# Supplementary Note: Side-Chain Substitutions in a Minibinder Against a Bacillus LysM Domain-Containing Protein

## The starting complex

The target is a LysM peptidoglycan-binding domain-containing protein from Bacillus; the sequence shown may be one domain of it. LysM domains are best known for recognizing the glycan chains of bacterial cell walls.

Target sequence: MKKFIATMSLGLMLTLGFSGVQLADAASNVVIKKGDTLYSIANKNKMTVEDLKLVNGLKSNKIYAGKSLKVKDTNEIVIKKGDTLFSLAKKYKTSVTKLKEMNHLKDNKIYVGQILQVHPDLVIKIKKGDTLYSIAKKYKTTVADLKELNNLKSNKIYTGQTLIIKEKE

The binder is a 66-residue minibinder.

Starting binder sequence: MKIKVSINEEDPTFYKVELDGEPFVDVFYDEESGELFYAAMDPKRKLSPEQWAEVEKAVREFIASQ

In silico complex, binder last:
């Protein structure tokens, strides 16, 4: 299933990008397919059904093909009642400053159901002998995800090129 | 807007903030940084920047009085 990267998350804004606004905040969207359940979508995205409902404001398990659901990626968590940036920074062995930078937060206010990036994206420089396959294996991701994240049209990579990596568990 | 701040007796590392008699948010004060860290809030309960300034002032005044 291809994650549909919607340009905007609801709750947070923007954006940035460089030439073209490429809106990823801390979340992505998936399109519900015929036969999907909240359970199957949650499992595929390493979420609980409870968290998937919380992120999307769902009060029941009813979903409809063609609609979108907001999901988290591996480097993200779902904010729950009682969380603070302080406690999350300790839990994920980072700092409040880094959490705020990764998530473009201007203050210490967070909200239940918000998706928060807690691990930074990795940036590596391609070295002689690297392939997208070997890099994907090393960082526990896929060639397809690397190409999408870096807007690559082919499997060709070059020494000195940089790649952005979202490490999967 | 009526702001009441008190110590959370169930977890004294937190201060409770009530707005107009209703629970709003628990707040952790980090003495080392001097910063306030708000526990995750209901996204449907938004305050204006001016209202937030009132809340923060009330919390800091309460902390200073302890």

Both the structures and the effects on binding described here are computed, not measured in an experiment.

In the starting model, strands 3 and 4 of the binder supply most of the interface. On strand 4, Phe37 sits among the target's Thr84, Leu85, Phe86, Val96 and Asn108, while Phe28 and Asp30 on strand 3 also lie against Phe86. Further along strand 4, Ala39 rests on target Gly82, and Ala40 pairs through its backbone with target Asp83 while touching Ile110, Tyr111 and Val112. Met41 and Pro43, in the loop that follows, reach Tyr111, and Trp52 on helix 1 covers target Lys109.

Each variant below is compared with the parent sequence, meaning the best design found up to that point.

## Strand 3 of the binder: positions 26 and 28

The first variant is D26W, on strand 3. Once the substitution is made, the interaction with the target is predicted to be undermined, so the starting design remains the parent sequence. Asp26 has no steady contact with the target, so no lost contact explains the result. The model finds no reliable placement for the variant, and whether Trp26 could touch anything is left open.

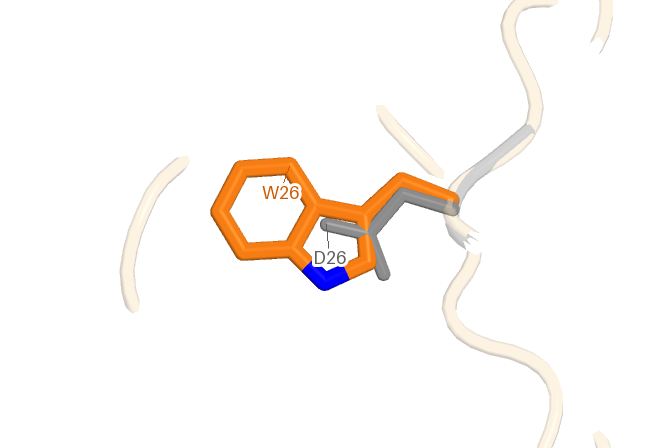
Close-up of D26W, with the old aspartate side chain in gray and the new tryptophan in orange; target residues are blue in these views, but none is close enough to be drawn here. Only one of the repeated predictions is pictured each time, with dashes for its possible hydrogen bonds; the text counts only contacts that most of the models share.

F28I replaces an aromatic side chain on strand 3 with a branched aliphatic one. If it is introduced into the binder, binding to the target is predicted to weaken, and the parent sequence is kept. Phe28 lies against target Phe86, whereas the model with Ile28 has no dependable pose. Isoleucine is still hydrophobic, so the loss of the aromatic ring is a plausible reason.

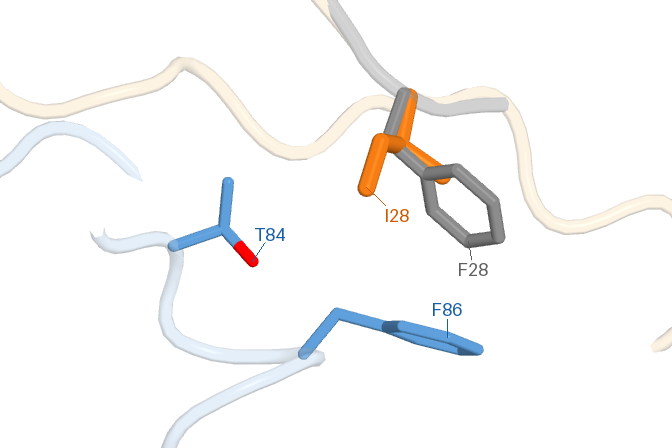
Close-up of F28I beside target residues Thr84 and Phe86.

F28V tests a smaller aliphatic side chain at the same position. Note: F28V is expected to weaken the complex with the target, and the parent sequence again stands. The contact of Phe28 with target Phe86 has no trustworthy counterpart in the variant. Like isoleucine, valine is greasy but not aromatic, and it probably covers less of Phe86.

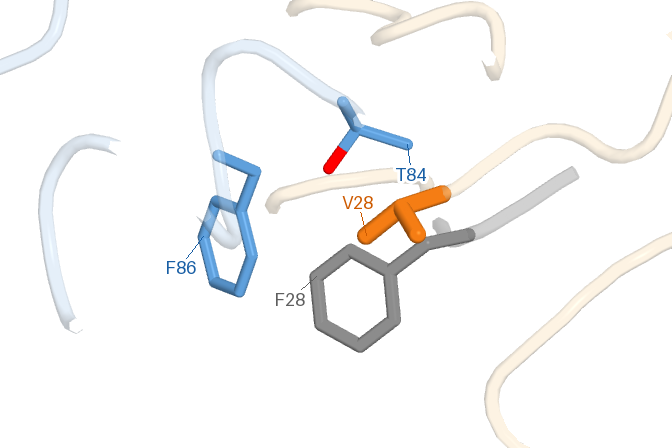
Close-up of F28V beside target residues Thr84 and Phe86.

## Strand 4 of the binder: positions 37, 39 and 40

F37L changes the central aromatic residue of strand 4. With F37L, the overall complex seems more loosely bound in the model, and the substitution is not carried forward. Phe37 touches target Thr84, Leu85, Phe86, Val96 and Asn108, but no confident arrangement emerges for Leu37. Leucine keeps the hydrophobic character and loses the flat ring, which may be what this pocket needs.

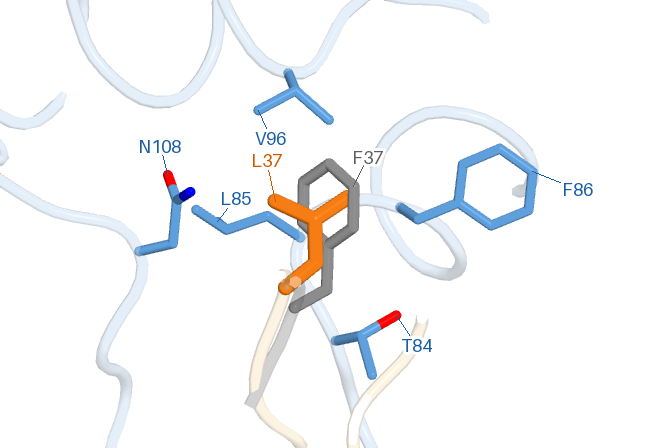
Close-up of F37L among target residues Thr84, Leu85, Phe86, Val96 and Asn108.

A39P places a proline in the middle of strand 4. Benchmarked against the parent sequence, the A39P variant ranks lower for predicted binding, so alanine is retained. Ala39 rests on target Gly82; with Pro39, the model does not settle on a position. Proline is bulkier than alanine and has no backbone N–H, so it likely suits a strand poorly.

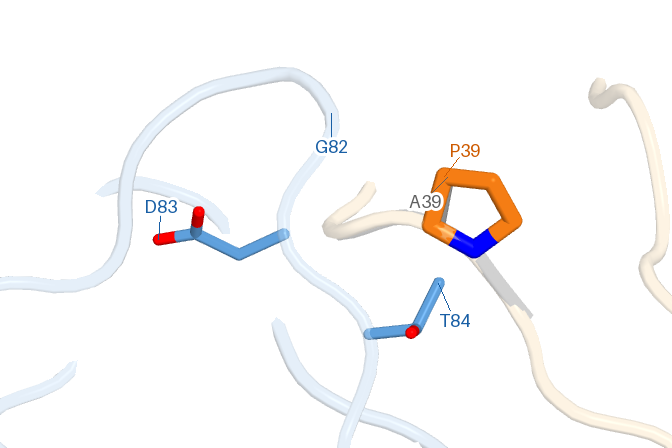
Close-up of A39P near target residues Gly82, Asp83 and Thr84.

F37S returns to the central position with a small, polar side chain. On the matter of F37S, predicted binding suffers, and the parent sequence is unchanged. Phe37 fills the space between Thr84, Leu85, Phe86, Val96 and Asn108 of the target. No reliable pose is found with Ser37, which is probably too small and too polar to replace that hydrophobic contact.

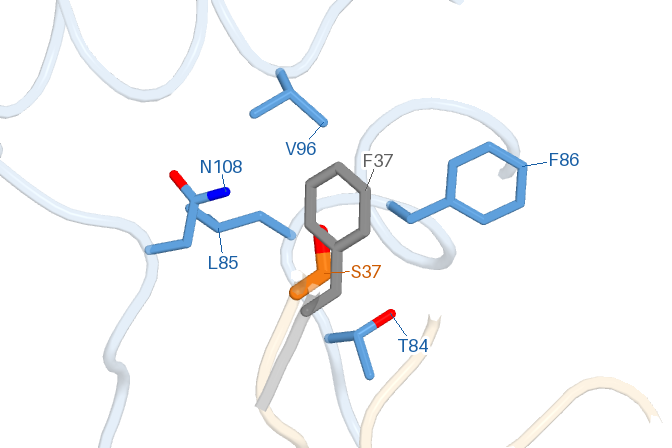
Close-up of F37S among target residues Thr84, Leu85, Phe86, Val96 and Asn108.

A40R puts a long, positively charged side chain on strand 4. Once A40R is made, the interaction with the target is predicted to be undermined, and Ala40 stays. That alanine pairs through its backbone with target Asp83 and touches Ile110, Tyr111 and Val112. The variant's pose is too uncertain to show what replaces these contacts, but a charged group is likely a poor match for Ile110 and Val112.

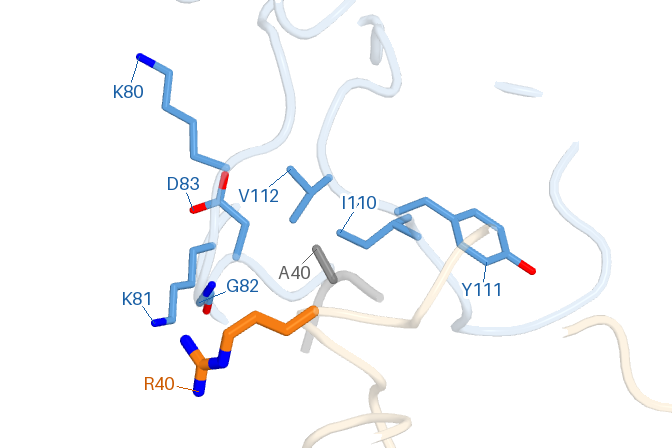
Close-up of A40R near target residues Lys80, Lys81, Gly82, Asp83, Ile110, Tyr111 and Val112.

## Position 24 and the loop after strand 4

F24Y adds a hydroxyl group to an aromatic residue of strand 3. If F24Y is introduced into the binder, binding to the target is predicted to improve, and the substitution joins the parent sequence. Neither Phe24 nor Tyr24 has a steady contact with the target. Elsewhere, binder Lys46 now lies against target Tyr111, but the contacts do not show how position 24 would bring that about.

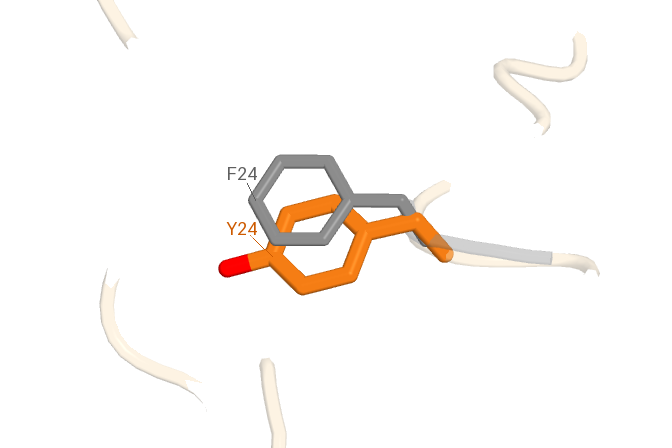
Close-up of F24Y, with no target residue close enough to be drawn.

P43N alters the loop that follows strand 4. Note: P43N is expected to weaken the complex with the target, so Pro43 is kept. In the current parent sequence, Pro43 touches target Tyr111 and Val112. The model gives no dependable pose for Asn43, whose polar side chain probably covers these two residues less well than proline's nonpolar ring.

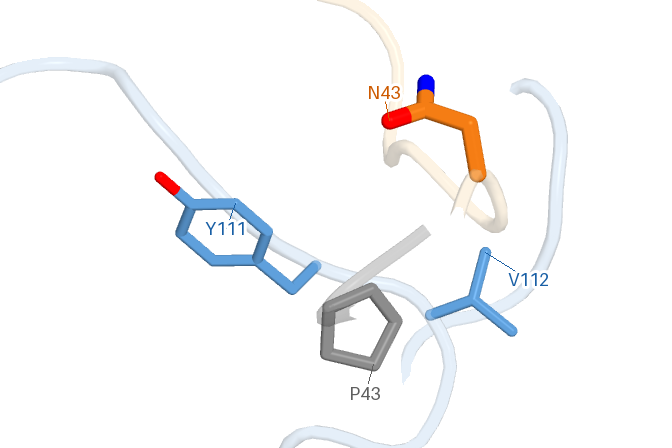
Close-up of P43N, laid onto the pose of the earlier design, beside target residues Tyr111 and Val112.

## Strands 4 and 3: positions 40, 28 and 35

A40V enlarges the strand 4 alanine while keeping it hydrophobic. With A40V, the overall complex seems more tightly bound in the model, and valine enters the parent sequence. Val40 still touches target Ile110 and Tyr111, but its backbone pairing moves from Asp83 to Ile110 and Val112. Tyr38 gains backbone bonds to target Asn108 and Ile110, and Phe37 gains a contact with Thr84, while Met41 gives up its contacts with Lys109 and Tyr111 and its backbone bond to Ile110. Valine's modest, nonpolar bulk plausibly suits this hydrophobic stretch.

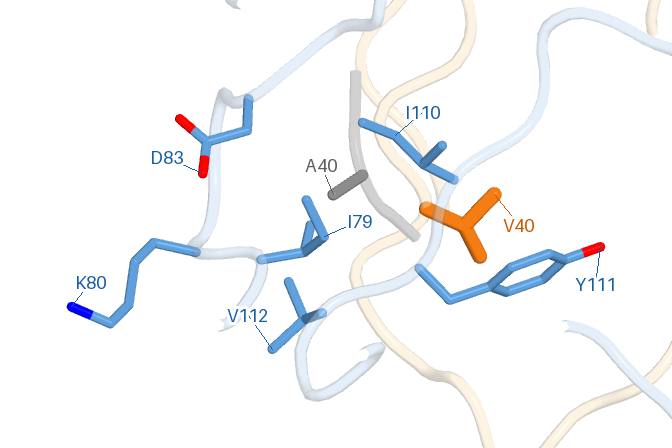
Close-up of A40V near target residues Ile79, Lys80, Asp83, Ile110, Tyr111 and Val112.

F28A cuts the strand 3 phenylalanine back to a methyl group. Benchmarked against the parent sequence, the F28A variant ranks far lower for predicted binding, and Phe28 remains. The parent's contact with target Phe86 has no confident replacement in the model. Alanine is probably too small to cover that ring.

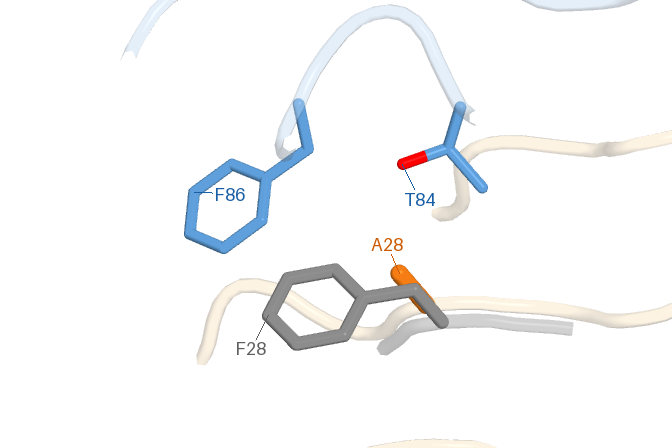
Close-up of F28A beside target residues Thr84 and Phe86.

E35K reverses a charge near the start of strand 4. On the matter of E35K, predicted binding improves, and lysine is carried forward. Glu35 makes a hydrogen bond to target Asn108, whereas Lys35 only grazes that residue. The contacts therefore do not explain the gain; taken alone, they would suggest a loss.

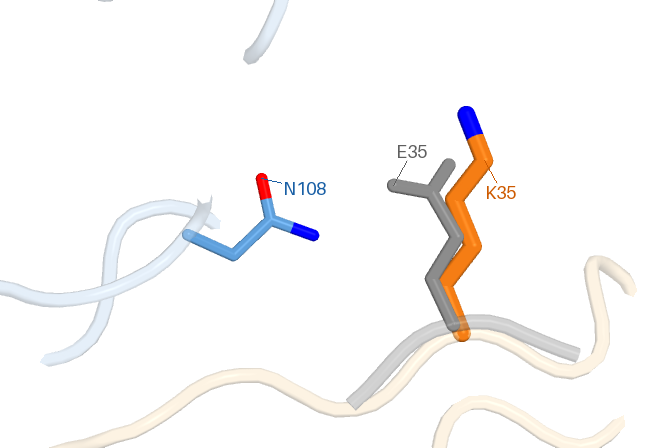
Close-up of E35K beside target residue Asn108.

## Around Gly82 and Phe86: positions 26, 51, 39, 28 and 37

D26W/Q51E combines a substitution on strand 3 with one on helix 1. Once D26W/Q51E is made, the interaction with the target is predicted to be strengthened, and both changes enter the parent sequence. Asp26 had only a marginal contact with target Lys81; Trp26 lies across Lys81 and Gly82, a broad surface that may help. Residue 51 has no steady contact before or after. D26W alone ranked lower in the starting design, but the parent sequence has changed since then, so the gain cannot be assigned to either substitution.

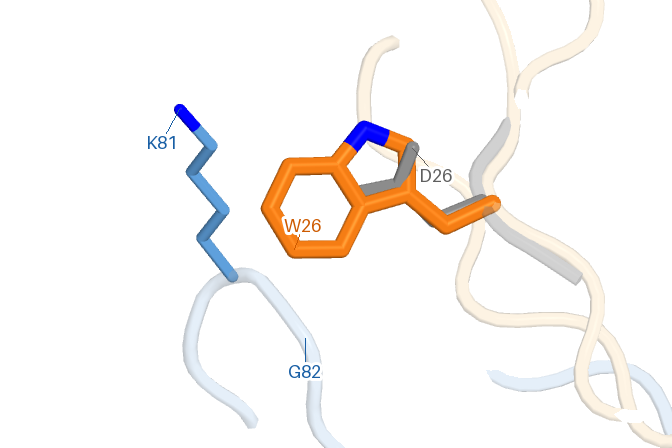
Close-up of D26W, from the D26W/Q51E variant, beside target residues Lys81 and Gly82.

A39E introduces a longer, negatively charged side chain on strand 4. If A39E is introduced into the binder, binding to the target is predicted to weaken greatly, and alanine is kept. Ala39 rests on target Gly82, and the variant has no reliable pose. Glutamate is much larger than alanine, and there is probably little room for it here.

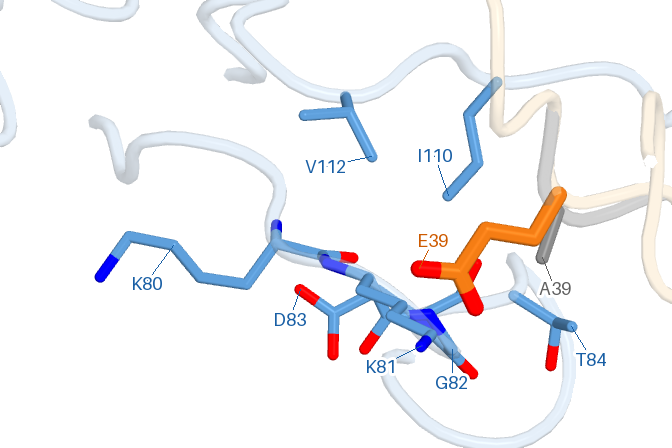
Close-up of A39E, laid onto the pose of the earlier design, near target residues Lys80, Lys81, Gly82, Asp83, Thr84, Ile110 and Val112.

F28W exchanges one aromatic side chain for a larger one. Note: F28W is expected to weaken the complex with the target, and Phe28 stays. Unlike the smaller replacements, Trp28 keeps the contact with target Phe86. Aromaticity alone is therefore not enough, and the extra bulk may fit less well.

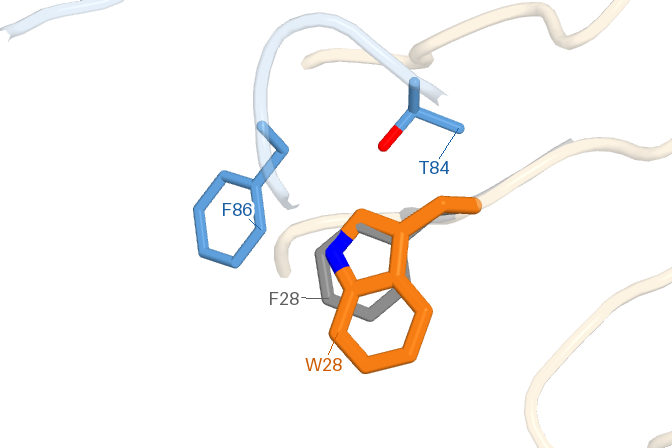
Close-up of F28W beside target residues Thr84 and Phe86.

F37W makes the same exchange at the center of strand 4. With F37W, the overall complex seems much more loosely bound in the model, so phenylalanine is retained. Trp37 keeps the contacts with target Thr84, Phe86, Val96 and Asn108 and adds Leu85, yet the binder's pose shifts. The larger ring system possibly fits only by pushing the binder out of its preferred position.

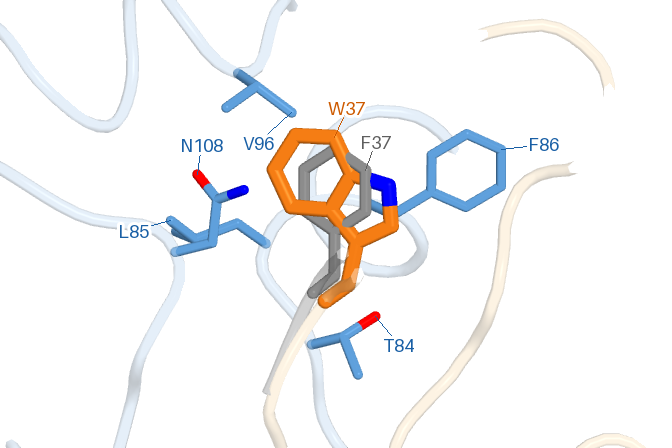
Close-up of F37W among target residues Thr84, Leu85, Phe86, Val96 and Asn108.

## The N-terminal loop: position 10

E10W replaces an acidic residue in a loop near the binder's N-terminus. Benchmarked against the parent sequence, the E10W variant ranks far lower for predicted binding, and Glu10 is kept. In the parent model, Glu10 forms a salt bridge with target Lys81, while Trp10 finds no steady partner. Losing this pairing of opposite charges is the likely reason.

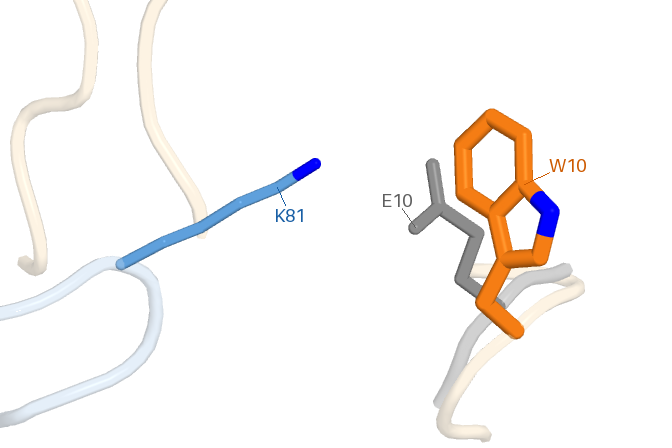
Close-up of E10W beside target residue Lys81.

## The final complex

The best design is the parent sequence that carries F24Y/D26W/E35K/A40V/Q51E. Its binding is predicted to be far better than that of the starting design, and its modelled interface is confident.

Final binder sequence: MKIKVSINEEDPTFYKVELDGEPYVWVFYDEESGKLFYAVMDPKRKLSPEEWAEVEKAVREFIASQ

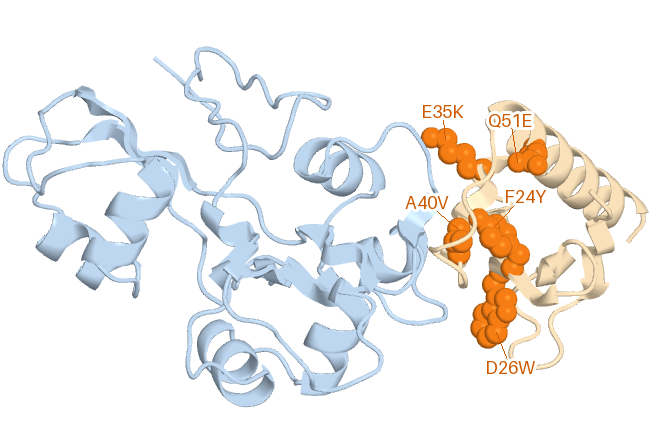
The whole final complex, with the target in pale blue, the binder in pale orange, and the side chains that differ from the start as orange spheres.

## What this target wants from a binder

The predictions favor phenylalanine at positions 28 and 37, facing target Phe86 and its neighbors. At both positions, smaller side chains rank lower, and so does tryptophan, even though it keeps the contacts. The need appears to be for an aromatic ring of the right size, not the largest one available.

Beside target Gly82, the predictions favor a small residue at position 39; proline and glutamate, both larger than alanine, fare worse. Position 40, next to Ile110 and Tyr111, favors compact hydrophobic bulk: valine ranks above alanine, while arginine ranks below it. In the following loop, proline is preferred to asparagine against Tyr111 and Val112.

Target Lys81 favors an acidic partner at position 10. Tryptophan at position 26 can also cover Lys81 and Gly82, but its value is uncertain, because it ranked lower alone in the starting design and higher only alongside Q51E in a later one. Tyrosine at 24 and lysine at 35 are favored too, though their contacts do not say why, so neither supports a general rule.

For a new binder, the predictions favor keeping the two phenylalanines, the small residue over Gly82 and the acid facing Lys81. They advise against a long, charged side chain at position 40, and they give no support for assuming that a larger side chain or an added contact will improve predicted binding.